A binder for this site on thymidylate kinase has to cover oily side chains without stranding the charged ones beside them. Leucines, an isoleucine and a tryptophan lie among aspartates, arginines and histidines, and burying a polar group costs energy unless it finds a partner to replace water. Every structure here is a prediction, and every effect reflects a computed assessment of the interface rather than an experiment.

The target sequence: MTASPAPALTRYRTLIVEGHEGHGRTRLVAELAHLGFAVRRLPSALHHLDPALPCRELLAGPGRLAVDGNLIAELVHGPLRRGRSRVTWIQALDLADAVAERDGAMLHLTTSEVTEAATAYARVFRTLAQHVPVLTLDVGEPGGPIRAPGARSHQLRGEPRQLTIG

The starting design, a 73-residue minibinder: MIEEKYIESFKRSALRAFRRITERYGRSEEARRFLEDLLRQLIKAADRDNLPEVMELADQISEFLDKYLERLQ

Predicted complex (target, then binder):
Amino acid sequence: MTASPAPALTRYRTLIVEGHEGHGRTRLVAELAHLGFAVRRLPSALHHLDPALPCRELLAGPGRLAVDGNLIAELVHGPLRRGRSRVTWIQALDLADAVAERDGAMLHLTTSEVTEAATAYARVFRTLAQHVPVLTLDVGEPGGPIRAPGARSHQLRGEPRQLTIG
Amino acid sequence: MIEEKYIESFKRSALRAFRRITERYGRSEEARRFLEDLLRQLIKAADRDNLPEVMELADQISEFLDKYLERLQ
């Protein structure tokens, strides 16, 4: 029996969850709540000048925080869907630095599917890894192994099934 | 005013990012000067509450970084 990677994530004071949306993401977020993270969801309406402000306000608060994010998603999908992003690299890099200052990490949730968005996420998170720990977790199969390579070095390895309540 | 809060937040983000962006992504002297010039212009536009200019400069910086960072990878 393989252990869920979520307990290992408790070493981080703050987690920003981004990437693949779906069944595995929902389960991971639920597990983080079970482990004592205060789970927060960002407003879906992105302010035209500084869409990152609501997240920065959450980061100013106390306690262990997990943000089910949408800012890196806009940086990836905005160009693909609308030809431009409402979130700039200024905000993305500033957010990454803020998360790192809180002993945090960003979670890059992936599957084995190769899509234009998946390729863009990989590119974006390679850059962000220069500013904040980035943990890549494969959540494509219910109960499947999750890999978390970490910031530039892929620090967590092949646990075959990594789901809470699953 | 809601807009004032967002303007100040973005200005602070740009100030925090200014040196770090140029240090990490200004590997060539040309790229560094370009980024520094645009970031300075953005901060000046923010100080004047010129929202259209702030948004345009932020888009320019973001587009440059997006292309430049892709080439570095």
């Amino acid at each position: 029996m393989t252990a869920s990677p979520a307990p290992a994530l408790t070493r981080y004071r703050t987690l920003i969850v981004e990437g693949h949306e779906g069944h595995g993401r929902t389960r991971l977020v639920a597990e983080l709540a079970h482990l004592g993270f205060a789970v927060r969801r960002l407003p879906s309406a992105l302010h035209h000048l500084d869409p990152a402000l609501p997240c920065r306000e959450l980061l100013a608060g106390p306690g262990r925080l997990a943000v089910d994010g949408n800012l890196i998603a806009e940086l990836v999908h905005g160009p693909l869907r609308r030809g431009r992003s409402r979130v700039t690299w200024i905000q993305a890099l500033d957010l990454a630095d803020a998360v790192a200052e809180r002993d945090g990490a960003m979670l890059h949730l992936t599957t084995s599917e190769v899509t234009e968005a998946a390729t863009a996420y990989a590119r974006v998170f390679r850059t962000l890894a220069q500013h904040v720990p980035v943990l890549t977790l494969d959540v494509g199969e219910p109960g499947g192994p999750i890999r978390a390579p970490g910031a530039r070095s892929h620090q967590l390895r092949g646990e075959p099934r990594q789901l809470t309540i699953g | 005013m809601i807009e004032e809060k967002y303007i100040e937040s973005f200005k602070r983000s740009a100030l925090r990012a200014f040196r770090r962006i140029t240090e990490r992504y200004g590997r060539s002297e040309e790229a560094r000067r370009f980024l520094e010039d645009l970031l300075r212009q953005l901060i000046k536009a923010a100080d004047r509450d010129n929202l259209p200019e702030v948004m345009e400069l932020a888009d320019q910086i973001s587009e440059f970084l997006d292309k430049y960072l892709e080439r570095l990878q």

The binder faces the target with its first and third helices. Each mutant is made from the best design so far, called the template, and compared with it. Changes are always in the binder, and the residues they touch belong to the target.

The first mutant changes serine 13 to alanine. The serine, on helix 1, rests against the target's Asp94 and hydrogen bonds to it. Computed binding goes down sharply, and the mutant cannot be placed on the target with confidence. Alanine is serine without its hydroxyl, so the likely cost is leaving the carboxylate without a close polar partner.

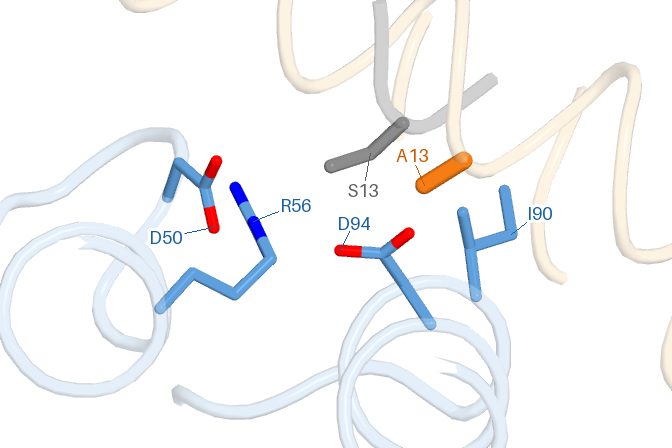
Serine 13 to alanine near Asp50, Arg56, Ile90 and Asp94, with the old side chain gray, the new one orange and target residues blue. Each close-up shows one of several predicted models, with close polar atoms joined by dashes; some don't hold up in repeat predictions, and the text doesn't count them.

One turn earlier, serine 9 hydrogen bonds to the target's Asp50 and leans on Leu53. Changing it to lysine is computed to be very unfavorable, and no reliable complex emerges. Lysine might seem a natural partner for an aspartate, but it is much longer than serine and may bring its charge close to the target's Arg56.

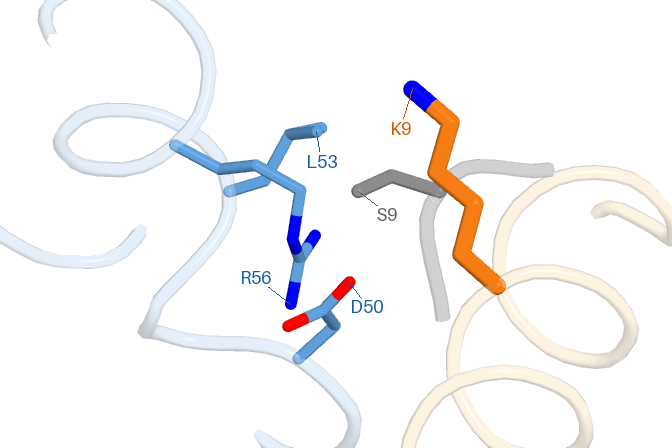
Serine 9 to lysine, with the target's Asp50, Leu53 and Arg56.

Next comes tyrosine 6 to histidine, replacing a helix 1 ring that lies against the target's His47, Asp50 and Leu53. This mutant ranks far worse. Its position on the target is too uncertain to read contacts from, so the reason remains open.

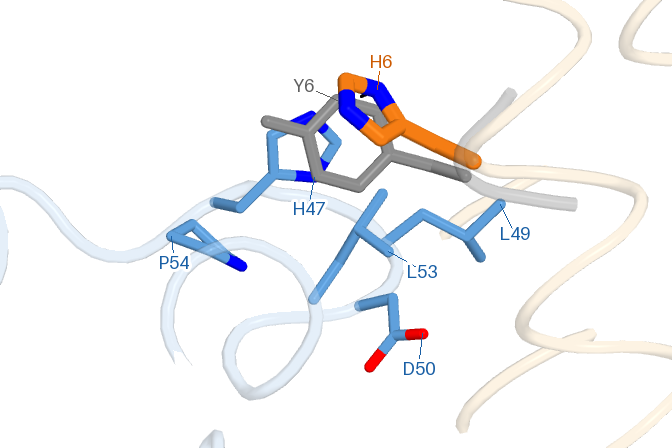
Tyrosine 6 to histidine, with the target's His47, Leu49, Asp50 and Leu53.

On helix 3, leucine 69 to lysine alters a side chain that sits against the target's Trp89 and Thr127. Predicted affinity decreases steeply. The lysine only grazes Thr127, and although a few nonpolar contacts appear elsewhere, the binder's Tyr25 loses its hydrogen bond to the target's His131. A charged, flexible chain is probably a poor cover for the tryptophan ring.

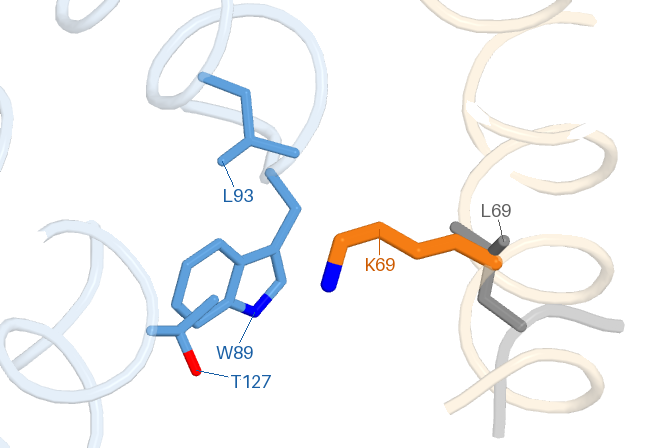
Leucine 69 to lysine near Trp89, Leu93 and Thr127, with the old binder laid onto the new pose.

Serine 62, also on helix 3, touches the target's Thr88 and hydrogen bonds to the backbone of Trp89. With a change to histidine, computed binding goes up. The histidine keeps both interactions and also packs against Trp89, so the ring seems to add contact surface while still satisfying the backbone. This mutant becomes the template.

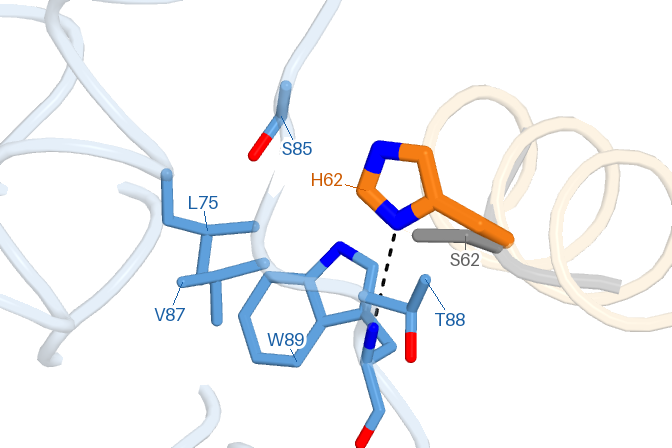
Serine 62 to histidine, with the target's Val87, Thr88 and Trp89.

The next mutant combines phenylalanine 10 to tyrosine, alanine 17 to valine, leucine 39 to valine and leucine 51 to valine. Phe10 lies against the target's Asp50, Ile90 and Gln91, with a backbone hydrogen bond to Asp50. Ala17 and Leu39 only brush Ile90, and Leu51 touches Leu49.

The combination is expected to be a stronger binder and is carried forward. Tyr10 keeps its packing partners and hydrogen bonds to Thr88, though the backbone bond to Asp50 is gone. Val17 reaches Ile90, Leu93 and Asp94, Val39 has no lasting target contact, and Val51 stays on Leu49. The binder's Glu3 also gains a hydrogen bond to the target's His48. Fuller coverage around Ile90 may help, but no single change can claim the gain.

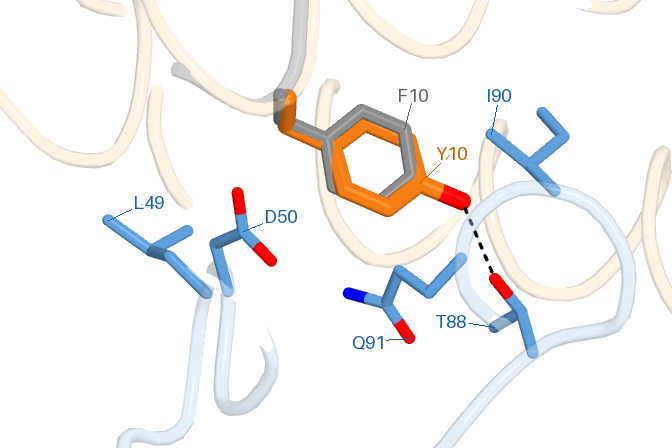
Phenylalanine 10 to tyrosine, with the target's Asp50, Thr88, Ile90 and Gln91.

Glutamate 36 to arginine reverses a charge on helix 2, at a position with no regular target contact. Predicted affinity is essentially unchanged, and the template stays. The arginine is just as detached, which probably explains why its charge matters so little.

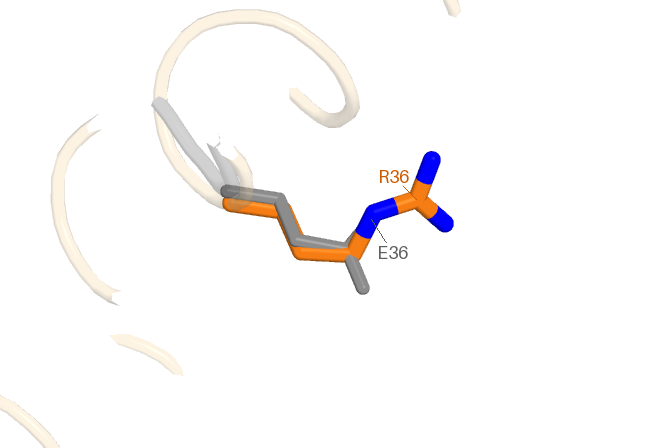
Glutamate 36 to arginine, with no target residue close enough to be drawn.

Valine 17 to alanine is then paired with isoleucine 61 to phenylalanine. The valine spans the target's Ile90, Leu93 and Asp94, while the isoleucine meets Ile90 from helix 3. Together the changes are computed to be strongly unfavorable. Both new residues still touch Ile90, but Ala17 falls short of Leu93 and Asp94. Lost packing or crowding by the phenyl ring could be responsible, and this mutant cannot separate them.

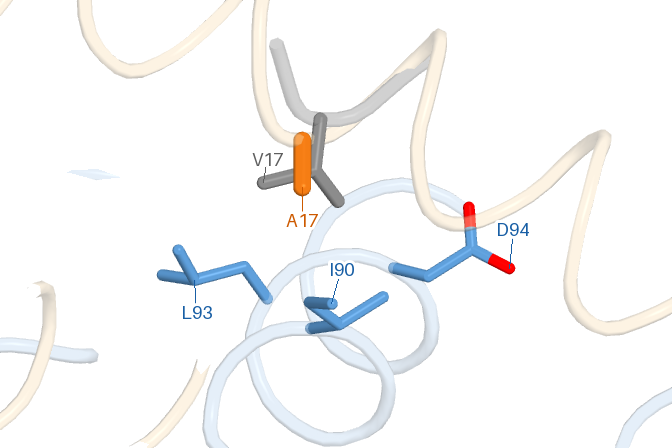
Valine 17 to alanine, with the target's Ile90, Leu93 and Asp94.

A broader mutant takes serine 13 to lysine, arginine 20 to tyrosine, methionine 55 to lysine and aspartate 66 to tyrosine. In the template, Ser13 hydrogen bonds to the target's Arg56 and Asp94, and Arg20 forms salt bridges with Asp97 and Glu101. Met55 lies on His48 and Leu49, while Asp66 hydrogen bonds to Trp89 and pairs with Arg123.

The mutant is expected to be a much weaker binder, with no dependable placement on the target. It gives up charge pairing on both helices and puts a charge beside a leucine. Any of this could hurt, although the alanine mutant already marks position 13 as sensitive.

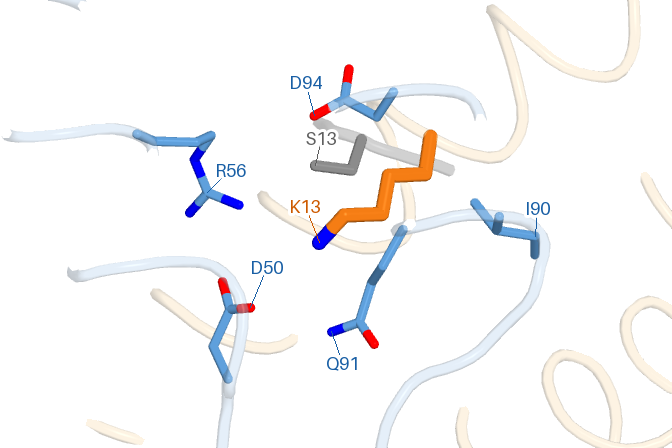
Serine 13 to lysine, with the target's Arg56, Ile90 and Asp94.

Tyrosine 6 to glutamine revisits the ring that now touches the target's His47, Leu49, Asp50 and Leu53. This mutant ranks about level with the template, which is kept. Glutamine loses Leu53 but retains the other neighbors and hydrogen bonds to the backbone of Leu49 and Asp50. Those bonds may offset the lost packing, perhaps through a geometry that histidine's rigid ring could not adopt in the earlier template.

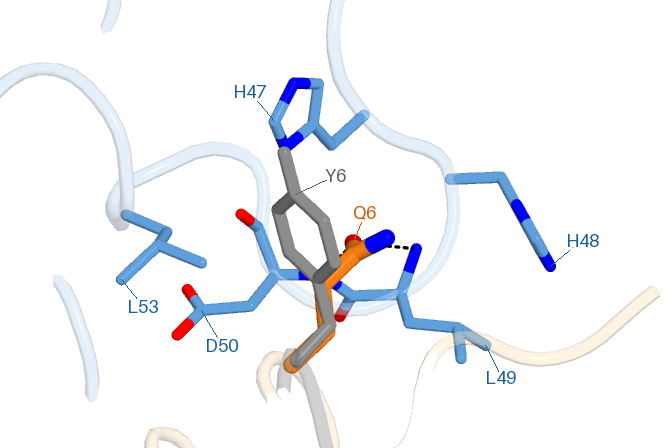
Tyrosine 6 to glutamine, with the target's His47, Leu49, Asp50 and Leu53.

Serine 13 to tyrosine replaces the small residue that links the target's Arg56 and Asp94. Computed binding falls a long way, and the complex is no longer confidently modelled. Tyrosine has a hydroxyl too, but carries it far from the backbone. Taken with alanine and lysine, this suggests that the position needs both small size and a hydrogen bonding group.

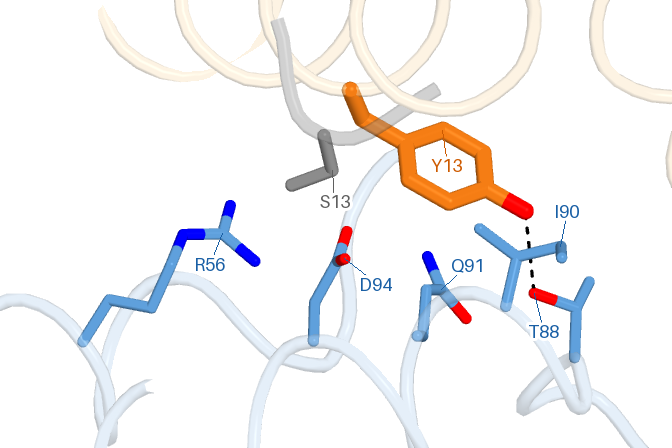
Serine 13 to tyrosine, with the target's Arg56, Ile90, Gln91 and Asp94.

Another mutant joins serine 9 to arginine with aspartate 66 to glutamine. Ser9 now hydrogen bonds to the target's Asp50 and Arg56 and touches Leu53, while Asp66 engages Trp89 and Arg123. Predicted affinity decreases. Arg9 loses the serine's bonds and sits near the like charge of Arg56, and the binder's Lys5 lets go of the target's Leu53 and Glu57. Gln66 keeps Trp89 but forfeits the salt bridge. Repulsion at position 9 would agree with the lysine result there, though either change may contribute.

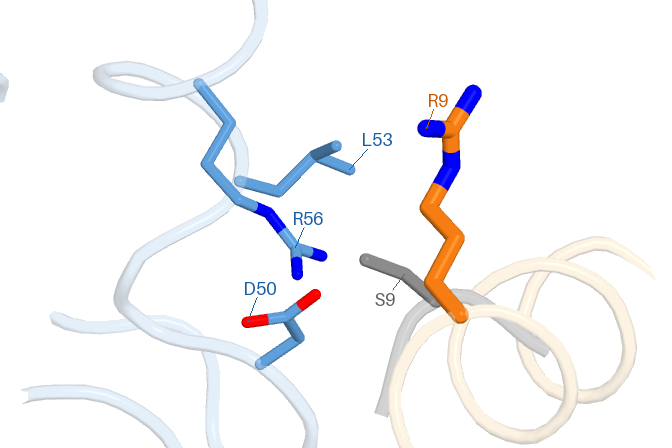
Serine 9 to arginine, with the target's Asp50, Leu53 and Arg56.

Near the start of helix 1, glutamate 3 hydrogen bonds to the target's His48 and rests on Leu49. Changing it to serine leaves computed binding about where it was, and the change is not adopted. Serine hardly reaches Leu49 and makes no bond to His48. That bond lies at the edge of the interface, where water can probably substitute at little cost.

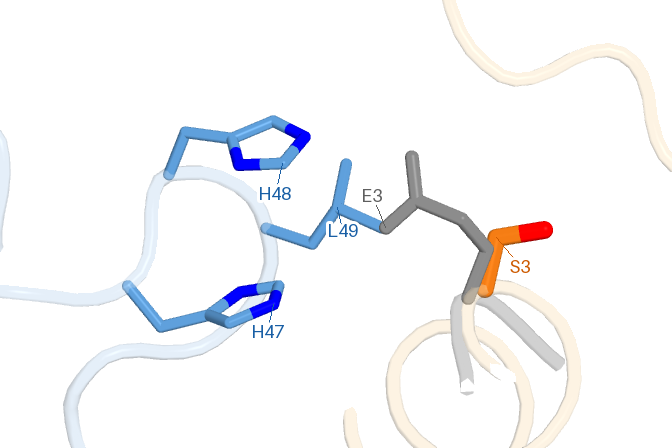
Glutamate 3 to serine, with the target's His47, His48 and Leu49.

Tyrosine 10 to leucine comes together with aspartate 59 to glutamine. The tyrosine contacts the target's Asp50, Ile90 and Gln91 and hydrogen bonds to Thr88, while the aspartate, on helix 3, forms a salt bridge with Arg84. The pair is computed to be favorable and becomes the template.

Leu10 sits between Leu49 and Ile90, and Gln59 only skims Ser85. Elsewhere, the binder's Val54 gains the target's Leu49 and its Leu69 gains Leu93, while some other packing on Leu49 and Ile90 is lost. Leucine may match its nonpolar neighbors better than tyrosine does, but neither change is tested alone.

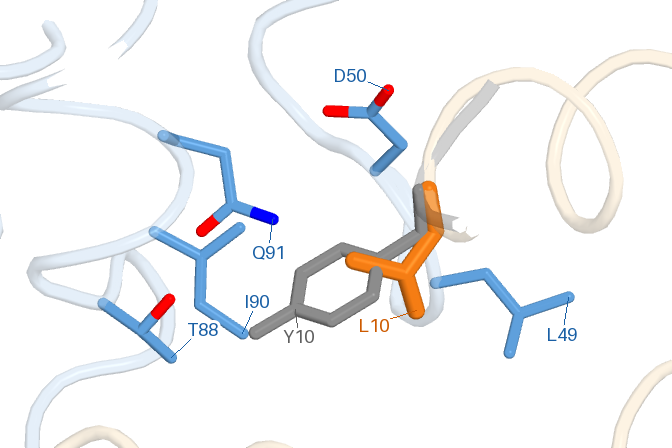
Tyrosine 10 to leucine, with the target's Leu49, Asp50, Thr88 and Ile90.

Glutamate 70 to lysine affects a helix 3 residue that has only marginal contact with the target's Arg123. The mutant ranks much like the template, which remains in place. Lysine makes no persistent target contact, so it can presumably keep its charge away from the arginine.

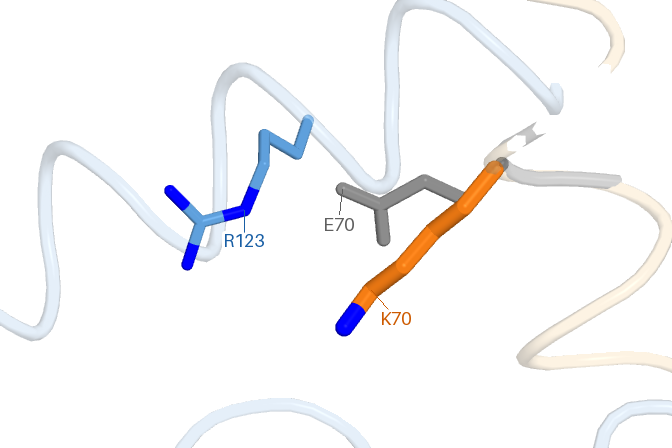
Glutamate 70 to lysine, with the target's Arg123.

Arginine 24, late in helix 1, hydrogen bonds to the backbone of the target's Gln130. Its change to lysine is computed to be roughly neutral and is not kept. Lysine preserves the bond and lies against Gln130 and His131, suggesting that either long donor can do the job.

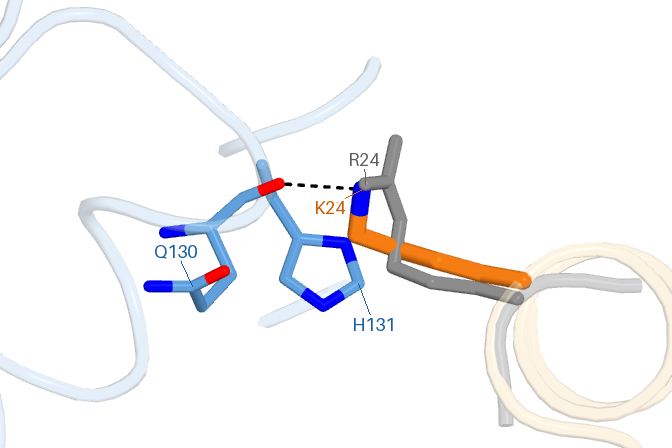
Arginine 24 to lysine, with the target's Gln130 and His131.

Glutamate 70 to histidine again replaces the side chain at the fringe of the target's Arg123. Predicted affinity holds steady, so the template is retained. Histidine is just as loosely engaged, and together with lysine it implies that this position contributes little.

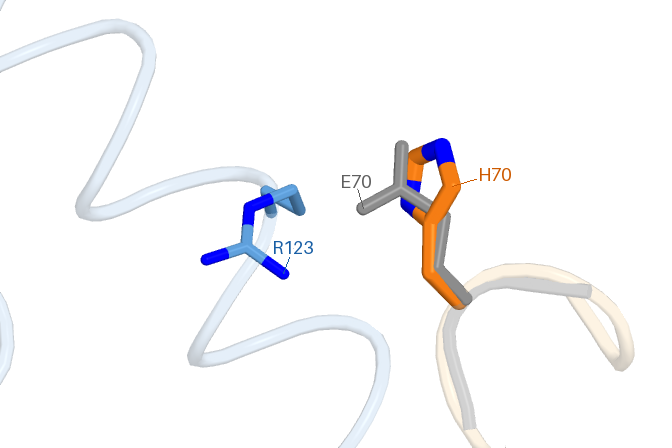
Glutamate 70 to histidine, with the target's Arg123.

Arginine 24 to methionine is combined with tyrosine 25 to lysine. These neighbors hydrogen bond to the target's Gln130 backbone and His131, respectively. Computed binding drops substantially. Met24 scarcely meets Gln130, Lys25 finds no stable partner, and at the far end of the helix the binder's Glu3 and Tyr6 lose contacts too. Releasing this end may unsettle the whole helix, though the share of each change is unknown.

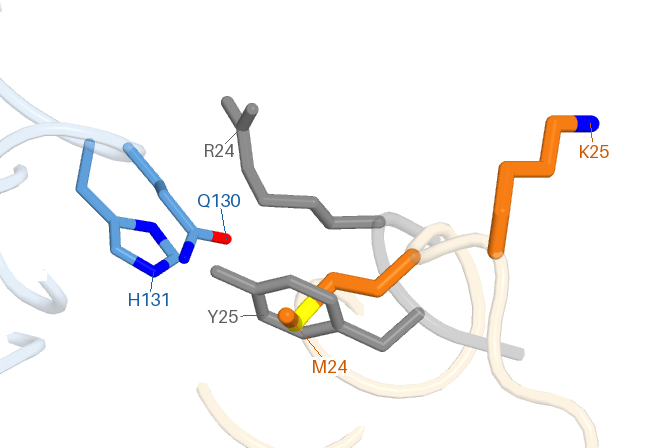
Arginine 24 to methionine and tyrosine 25 to lysine, with the target's Gln130 and His131.

The best design overall is the template made by tyrosine 10 to leucine and aspartate 59 to glutamine. It differs from the start at Leu10, Val17, Val39, Val51, Gln59 and His62. It ranks far better than the starting design, and its interface is predicted with confidence.

Its sequence: MIEEKYIESLKRSALRVFRRITERYGRSEEARRFLEDLVRQLIKAADRDNVPEVMELAQQIHEFLDKYLERLQ

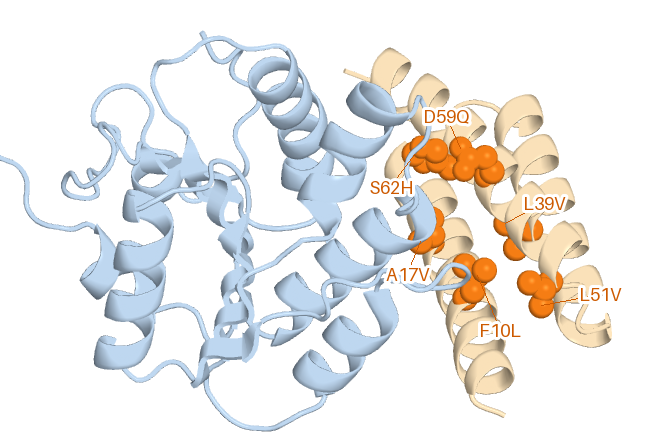
The whole final complex, with the target pale blue, the binder pale orange and side chains that differ from the start as orange spheres.

For this target, the predictions favor small polar side chains facing the charged cluster of Asp50, Arg56 and Asp94, supplied by the binder's Ser9 and Ser13. Beside them, they favor moderately sized aliphatic residues over the target's Leu49, Ile90 and Leu93, as with the binder's Leu10, Val17 and Ile61, although these are only tested in combinations. The target's Trp89 is best served by a hydrogen bonding histidine at binder position 62 and a nonpolar leucine at 69, with Asp66 also pairing with the target's Arg123. At the end of helix 1, the favored arrangement is arginine or lysine at 24 and tyrosine at 25, bonding to the target's Gln130 and His131.

Binder position 6 accepts tyrosine or glutamine, and positions 3, 36 and 70 tolerate the changes tried. The predictions weigh against long positive side chains at 9, removing the hydroxyl or adding bulk at 13, histidine at 6, lysine at 69, shrinking 17 while enlarging 61, and giving up the bonds at 24 and 25 together.